The target was an ATP-binding protein from Streptomyces, possibly a single domain of it, and the binder was a 92-residue miniprotein. All structures here were computed, and every statement about binding comes from a prediction rather than a measurement.

Target sequence: MGKVRGVRGATMPETARHTAGIRGADARRLAREVLAPHRVSERLLGDVLTVVGELVSNAIRHAGGVTAFDVRHMHGEVAVAVSDASPLLPHSAGTPVTVPGGFGWLLVNTMAARTEISVGPEGKTITAYLSVTATMA

Starting binder: MEELFEKIIESIIEMAKSMDLKPGEVVPNSLKLSEEETEFVLEKLKDFGFQEDGKNKYKLYIEKNGKKYLIKIMRISKTTLLIVIKRLKDEQ

Here is the predicted structure of the unmutated complex.
């Protein structure tokens, strides 16, 4: 009986995973797994996890759920990409200031060095880029 | 196709209004579309009150709750629009 079918793509980057339907807790767990080997600062990890939560929440609340989720550690940056089936741009509506982590799109733009929105026939992907080196004093 | 892109343009305006920026703050976002979609969006911008501000550049002034914003949309490639949202200073 064959015991292993599991090592196909053993050299694949962790950021190549496809995660349709992912929810906030699992998305944050995956982000921790991707970043652990890179030993990012606690502050950067916290910022990444906040951005992940806001982007995933936006997809769930306003766009019918996540169709793909990806986190990559690149030279100098962490990229967080969340895809959904809506072609409409994100917004910060409906979140009281008193709810932690509830500012949505403004918070993402404040924490990220830059953001990109790609719209196509199957919906959109939002990518936020966070700088790795800001805390290396 | 026409109705979808009108909704996209409306969503750009709603995105700008939702941010509650402080006076003087500026937020840029890149929007990637197909070349055909990019051209269609640019042609429809005037229907939403955008004014030409140079070649492939458009602007719209909006107001929400007494706060004034400037939305600039600039074509920076065949498939990319740069959307710049600025909260204007509160003046007399």
């Amino acid at each position: 009986m064959g015991k292993v079918r599991g090592v196909r793509g053993a050299t694949m980057p962790e950021t190549a995973r496809h995660t349709a339907g992912i929810r906030g807790a699992d998305a944050r767990r995956l982000a921790r797994e991707v970043l652990a080997p890179h030993r990012v600062s606690e502050r950067l990890l916290g910022d990444v996890l906040t951005v992940v939560g806001e982007l995933v929440s936006n997809a769930i609340r306003h766009a019918g759920g996540v169709t793909a989720f990806d986190v990559r550690h690149m030279h100098g940056e962490v990229a967080v990409a969340v895809s959904d089936a809506s072609p409409l741009l994100p917004h910060s509506a409906g979140t009281p200031v008193t709810v932690p982590g509830g500012f949505g799109w403004l918070l993402v733009n404040t924490m990220a060095a830059r953001t990109e929105i790609s719209v196509g026939p199957e919906g959109k992907t939002i990518t936020a880029y966070l700088s790795v080196t800001a805390t290396m004093a | 196709m026409e109705e979808l892109f009108e909704k996209i343009i409306e969503s750009i305006i709603e995105m700008a209004k939702s941010m509650d920026l402080k006076p003087g703050e500026v937020v840029p976002n890149s929007l990637k579309l197909s070349e055909e979609e990019t051209e269609f969006v640019l042609e429809k911008l005037k229907d939403f009150g955008f004014q030409e501000d140079g070649k492939n550049k458009y602007k719209l002034y909006i107001e929400k709750n007494g706060k004034k914003y400037l939305i600039k949309i600039m074509r920076i490639s065949k498939t990319t629009l740069l959307i710049v949202i600025k909260r204007l200073k509160d003046e007399q």

The site spanned a target loop (P87 to S92), a helix carrying W105, L106 and N109, and a strand from T115 to V119. The binder laid its first helix along the loop and paired its first strand with the target's strand. Below, residues numbered 87 or higher are the target's, and the rest are the binder's. Each design was made from the current lead, initially the starting binder, and compared with it.

## Design 1: E14S/P28F/I83A

All three original residues were peripheral: E14 grazed target H91, P28 grazed N109 and T115, and I83 grazed L89. Against the starting binder, the prediction came out far worse. No reliable pose emerged, which such light contacts do not explain. Replacing a proline and trimming an isoleucine may have disturbed the binder's own fold.

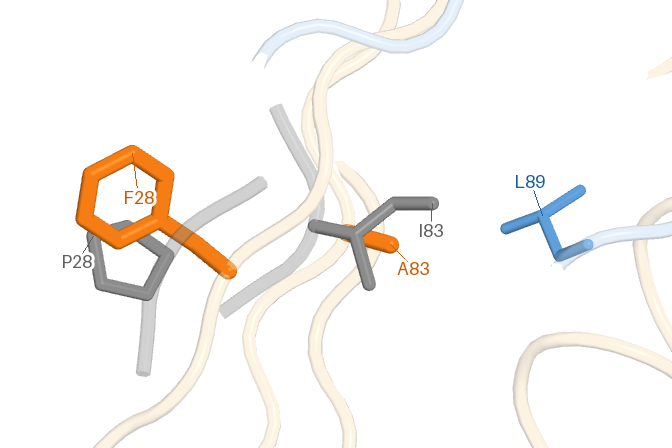
P28F and I83A near target L89, laid onto the earlier pose, with old side chains gray, new ones orange and target residues blue. These views use one predicted model apiece and draw its polar contacts as dashes; the text follows the consensus of the predictions, so the two can differ.

## Design 2: M15Q/L31V

M15, in the first helix, rested on target L89, P90 and W105, while L31, in the first strand, lay against I117 and V119. Under M15Q/L31V, the interface was predicted to weaken. Q15 hydrogen-bonded to the P90 backbone and met H91 and W105, but left L89, and V31 only brushed its neighbors. The new polar contact probably could not repay the lost hydrophobic packing.

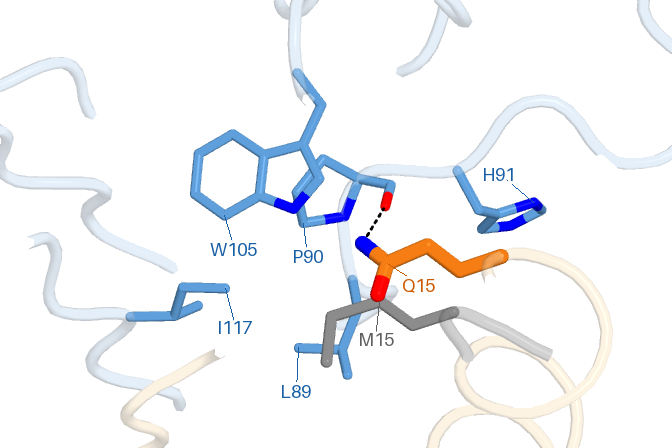
M15Q among target L89, P90, H91 and W105.

## Design 3: I8L/N29R

Helix residue I8 sat on target P87, and strand residue N29 hydrogen-bonded to N109 and T115. The computed verdict was that I8L/N29R weakened binding greatly. The complex could not be placed with confidence. A long, charged arginine may have fitted poorly between the target's helix and strand, though I8L could also have contributed.

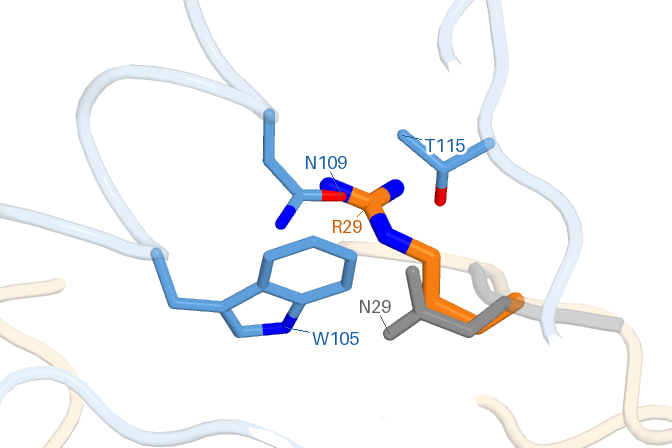
N29R laid onto the earlier pose, beside target W105, N109 and T115.

## Design 4: M19I/D20I/L21A

In the loop after the first helix, M19 leaned on target W105, while D20 and L21 skimmed L106. This variant was flagged as probably binding far more loosely than the current lead. It had no dependable pose. Branched isoleucine may not have reproduced methionine's reach, and the neighboring changes may have reshaped the loop.

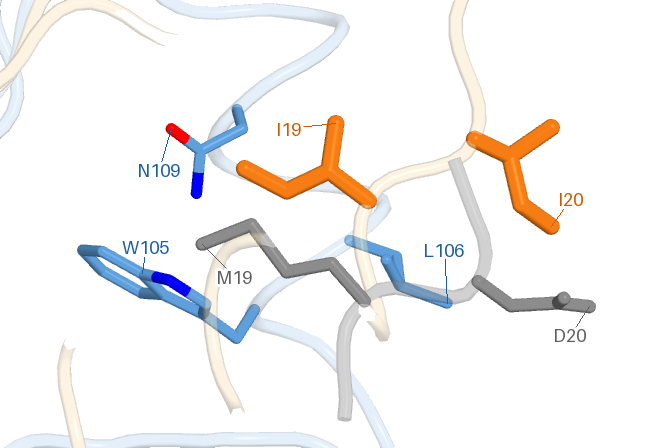
M19I and D20I near target W105, L106 and N109.

## Design 5: D20E/L21F

These substitutions changed the same two loop residues at the fringe of target L106, leaving M19 in place. The thing to know is that the predicted interaction became much weaker. No convincing pose was found. The slight original contacts offer no explanation, though the loop's own shape may have mattered.

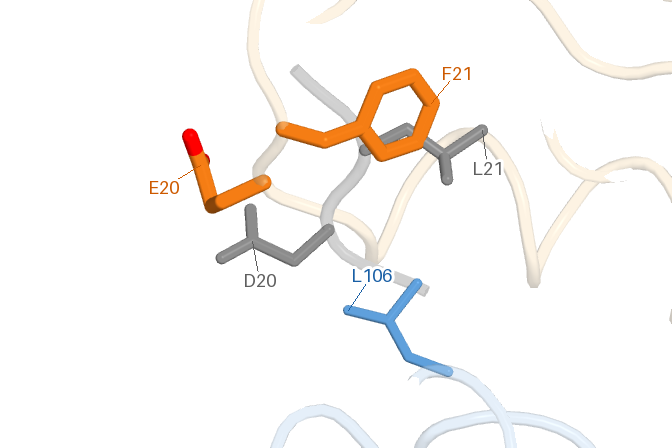
D20E and L21F beside target L106.

## Design 6: S30T/L33M

S30 lay against target E116 and paired with the I117 backbone, and L33, just past the strand, rested on V119. Set against the current lead, S30T/L33M was predicted to bind better, and both substitutions were carried forward. T30 kept serine's contacts and added a backbone hydrogen bond to T115, whereas M33 only grazed V119. Threonine favors strand geometry and plausibly firmed up the pairing, but neither change was tested alone.

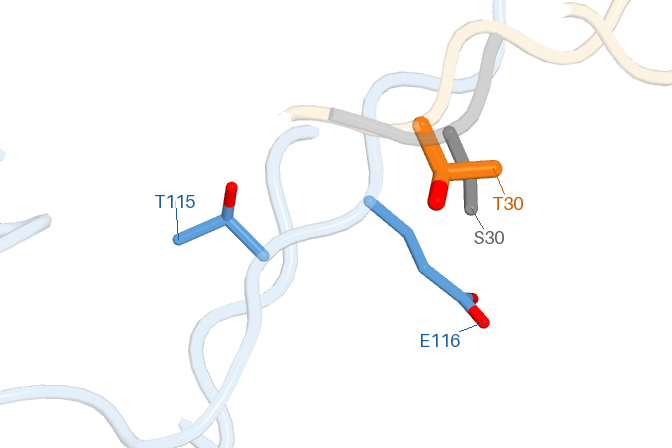
S30T alongside target T115 and E116.

## Design 7: E14L/M19R/D20F

E14 and D20 lightly touched target H91 and L106, respectively, and M19 lay on W105. With these substitutions, the modelled interface became far weaker. The pose was too uncertain to read. Exchanging methionine for a charged group beside the tryptophan may have been costly, as may the loss of two acidic residues.

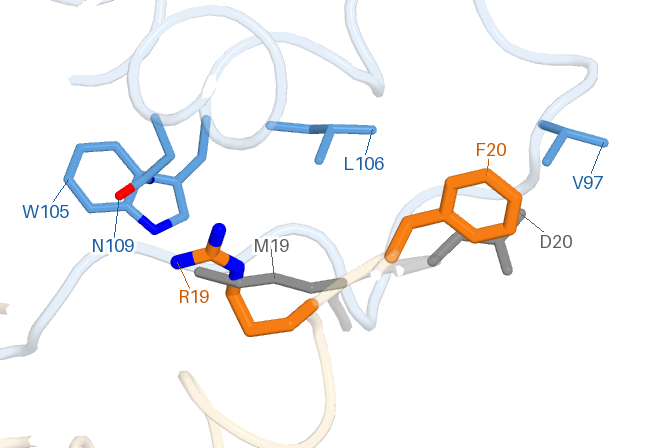
M19R and D20F near target W105, L106 and N109.

## Design 8: K7I/M19L

Helix residue K7 just reached target L88, and M19 covered W105. The expectation from modelling was that K7I/M19L weakened binding. I7 settled against L88, while L19 moved from W105 to L106. Even a conservative replacement thus gave up the tryptophan contact, which may have outweighed the new packing.

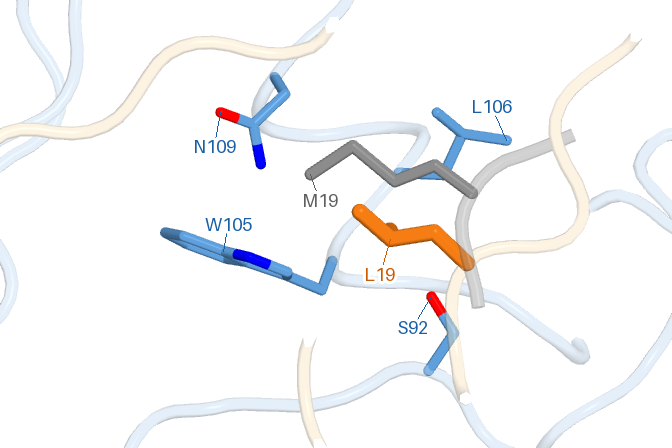
M19L near target W105 and L106.

## Design 9: I12A/K32R/I83Q

I12 packed against target L89, which I83 also brushed, and K32 paired with the I117 and V119 backbones while touching S118. The prediction flagged this variant as probably much looser than the current lead. No trustworthy pose resulted. Arginine can make the same backbone bonds as lysine, so removing hydrophobic bulk around L89 seemed the likelier cause.

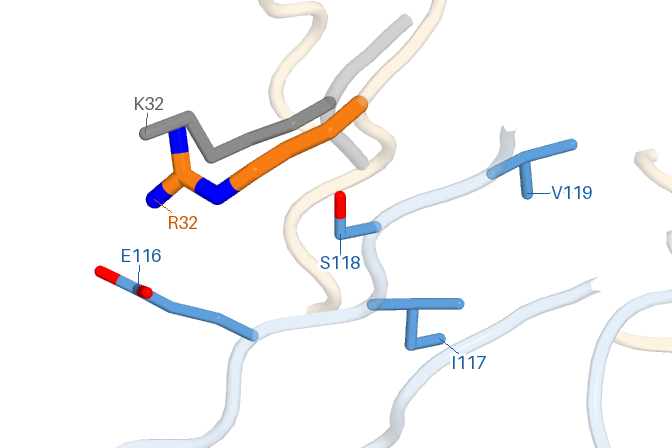
K32R laid onto the earlier pose, along target E116 to V119.

## Design 10: N29Y/L31Y

In the current lead, N29 touched target W105 and hydrogen-bonded to N109 and T115, and L31 sat on I117. What mattered about N29Y/L31Y was a large predicted weakening of the interaction. Y29 met W105 and I117 without those hydrogen bonds, and Y31 met I117 and V119. Meanwhile S11, I12 and M15 lost contacts with target L89 and P90, suggesting that the rings pushed the binder's helix off the loop.

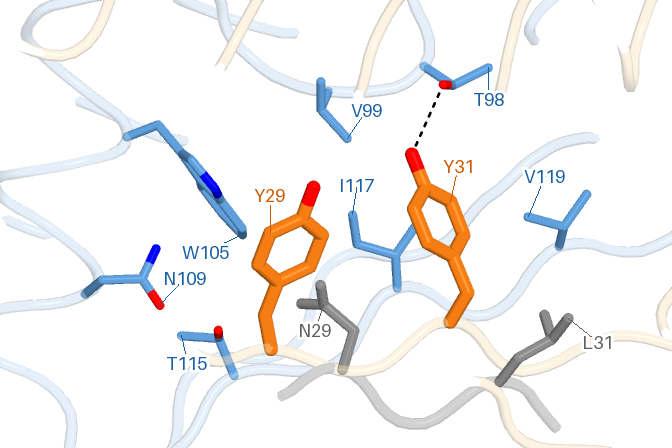
N29Y and L31Y among target W105, N109, T115, I117 and V119.

## Design 11: N29F/M33F

N29 bridged target N109 and T115 beside W105, and M33 skimmed V119. Compared with the current lead, predicted binding was about equivalent, and the substitutions were not kept. F29 lay against W105, T115 and I117, and F33 against V119, while S11 lost its hydrogen bond to L89 and S18 its packing on S92. Added nonpolar contact may have roughly balanced the losses.

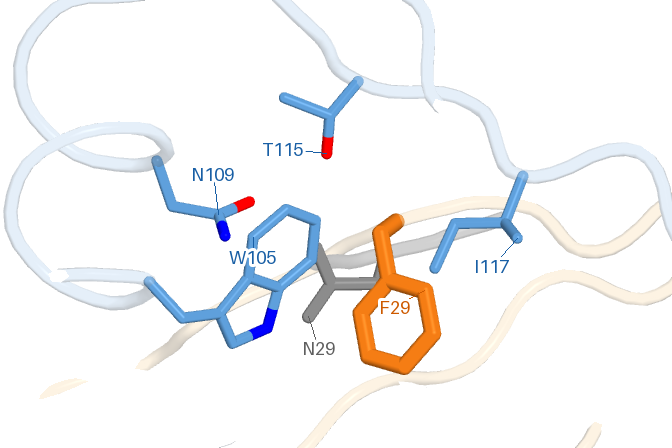
N29F among target W105, N109, T115 and I117.

## Design 12: M15L/D20F/N29H

M15 spanned target L89, P90 and W105, D20 grazed L106, and N29 bonded to N109 and T115. Under these changes, the interface was computed to be much weaker. F20 found target F103 and H29 hydrogen-bonded to W105, but L15 no longer reached P90. The bonds from position 29 to N109 and T115 also went, as did T30's to T115, and these scattered losses probably outweighed the gains.

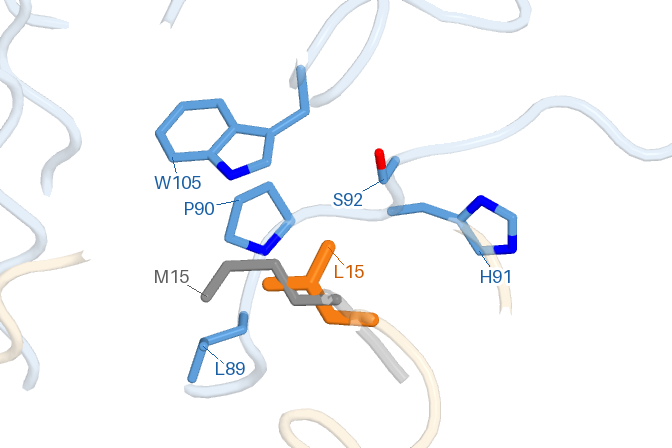
M15L near target L89, P90 and W105.

## Design 13: L21K/N29Y/K32I

L21 brushed target L106, N29 sat between W105, N109 and T115, and K32 paired with the target strand. The models suggested that this combination weakened binding sharply. I32 preserved the backbone pairing, K21 grazed target T110, and Y29 touched W105 and T115 without hydrogen bonding. S11, M15 and M19 all lost contacts, so tyrosine may again have displaced the helix.

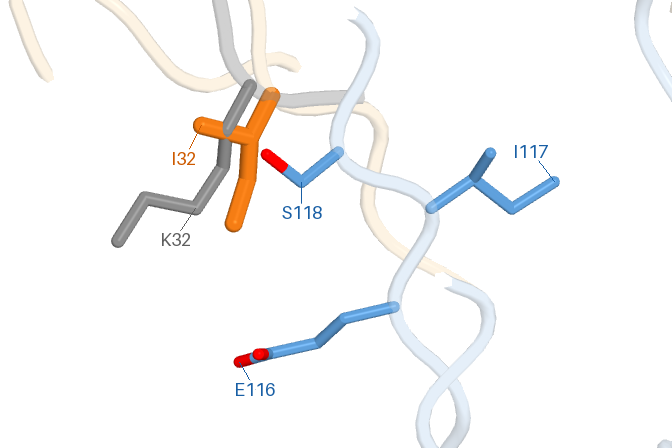
K32I against target E116, I117 and S118.

## Design 14: K7I/L31Y

K7 lay at the edge of target L88, and L31 rested on I117. This pair was flagged as probably far looser in predicted binding than the current lead. The pose shifted: Y31 stayed on I117, but I7 moved to H91, and S11, I12 and M15 all stopped packing on L89. Since K7I had appeared in design 8 without such a shift, the bulky tyrosine was the stronger suspect.

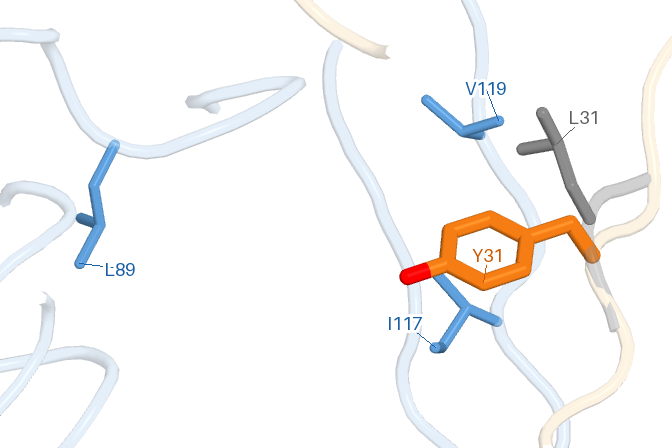
L31Y near target L89, I117 and V119.

## Design 15: M15Y/S18Y/L31V

M15 lay across target L89, P90 and W105, S18 hydrogen-bonded to the S92 backbone, and L31 touched I117. The main finding was a much weaker predicted interaction. The modelling gave no credible pose. Two tyrosines may have crowded the target loop, while valine probably underfilled leucine's place.

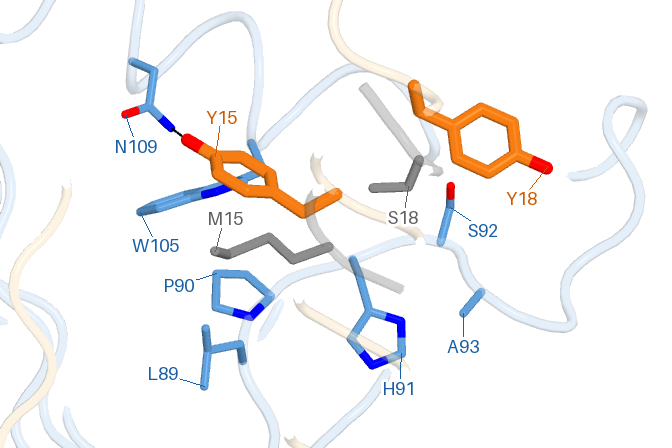
M15Y and S18Y near target L89 to S92 and W105.

## Design 16: N29Y/L31F/K32N

These strand positions faced target W105, N109 and T115 (N29), I117 (L31), and I117 through V119 (K32). Relative to the current lead, the prediction was far worse. The local contacts looked favorable: Y29 hydrogen-bonded to N109, F31 reached L89 and I117, and N32 bonded to E116 while keeping the pairing. However, M15 left P90 and S18 left S92, again suggesting that extra bulk on the strand came at the helix's expense.

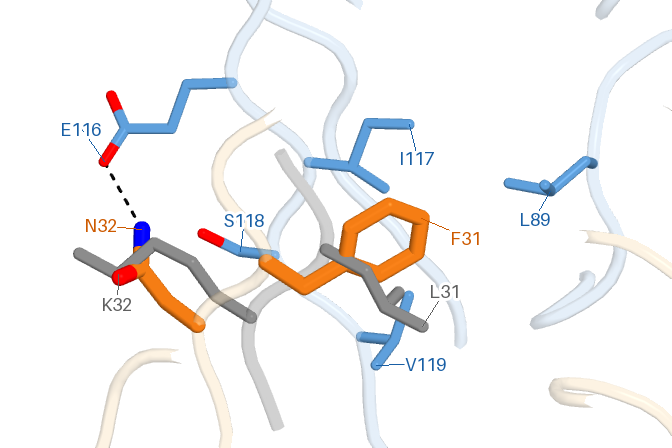
K32N and L31F near target L89 and E116 to V119.

## Design 17: N29E/E37R

N29 hydrogen-bonded to target N109 and T115, and E37, in the second helix, brushed V119. With N29E/E37R, the interface was expected to become far weaker. No pose was well supported. A carboxylate beside W105 and near the acidic E116 may have been unfavorable, although the charge reversal at 37 could share the blame.

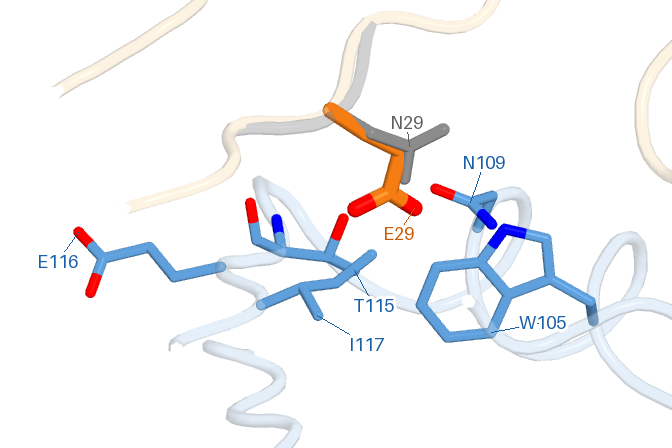
N29E laid onto the earlier pose, near target W105, N109, T115 and E116.

## Design 18: L4I/S18Q/M19E

L4, early in the first helix, sat on target P87, S18 bonded to the S92 backbone, and M19 lay on W105. The computed effect was a large loss of binding. I4 held P87, but Q18 lost the hydrogen bond, E19 left W105 and only grazed L106, and I12 came off L89. The far end of the helix had probably lost its anchors.

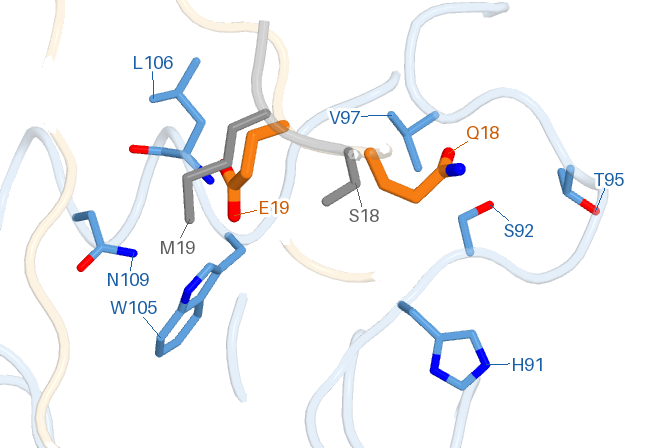
S18Q and M19E near target S92, W105 and L106.

## Design 19: L4F/N29Q/I73V

L4 touched target P87, N29 contacted W105, N109 and T115, and I73, in the fourth strand, had no consistent target contact. This variant was flagged as probably tighter than the current lead in the prediction, and all three substitutions were kept. F4 extended from P87 to G120 and P121, and Q29 hydrogen-bonded to W105 and N109. V73 stayed off the interface, and T30 lost its backbone bond to T115. A broader ring and a longer neutral amide plausibly fitted better, though their contributions were not separated.

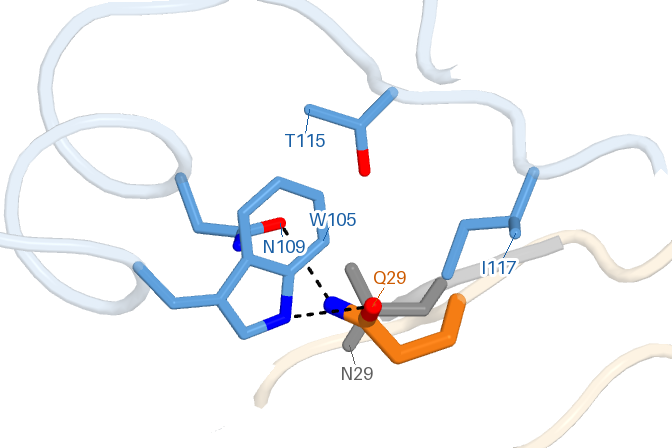
N29Q among target W105, N109, T115 and I117.

## What this target wants

Design 19 was the best overall, carrying L4F/N29Q/S30T/L33M/I73V. It was predicted to bind far better than the starting binder, with a confidently modelled interface.

Final binder: MEEFFEKIIESIIEMAKSMDLKPGEVVPQTLKMSEEETEFVLEKLKDFGFQEDGKNKYKLYIEKNGKKYLIKVMRISKTTLLIVIKRLKDEQ

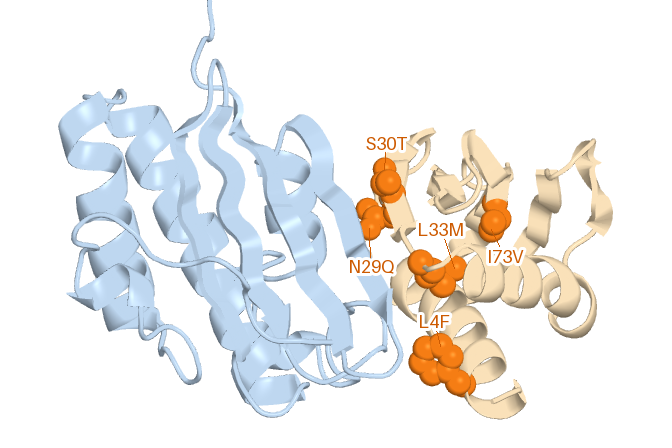
The whole final complex, with the target pale blue, the binder pale orange and side chains that differ from the start as orange spheres.

The predictions favored a binder that held the target's loop and strand at once. On the binder's helix, that meant phenylalanine at 4 against target P87, G120 and P121, isoleucines at 8 and 12 on P87 and L89, and serines at 11 and 18 bonding to the loop backbone. Flexible methionines at 15 and 19 covered target W105, and every design replacing either fared worse.

On the binder's strand, the predictions favored backbone pairing through T30 and K32, with K32 also forming a salt bridge to target E116 in the final model. Leucine at 31 suited target I117 and V119, whereas designs with valine or an aromatic there lost ground. Position 29 did best with a neutral amide reaching W105 and N109, although phenylalanine was tolerated alongside M33F.

The predictions argued against charge at 19 or 29, tyrosine at 29, changes to the loop at 20 and 21, and new contacts gained by loosening the helix from target L89 and P90. Because substitutions always came in groups, these preferences remain inferences about the individual positions.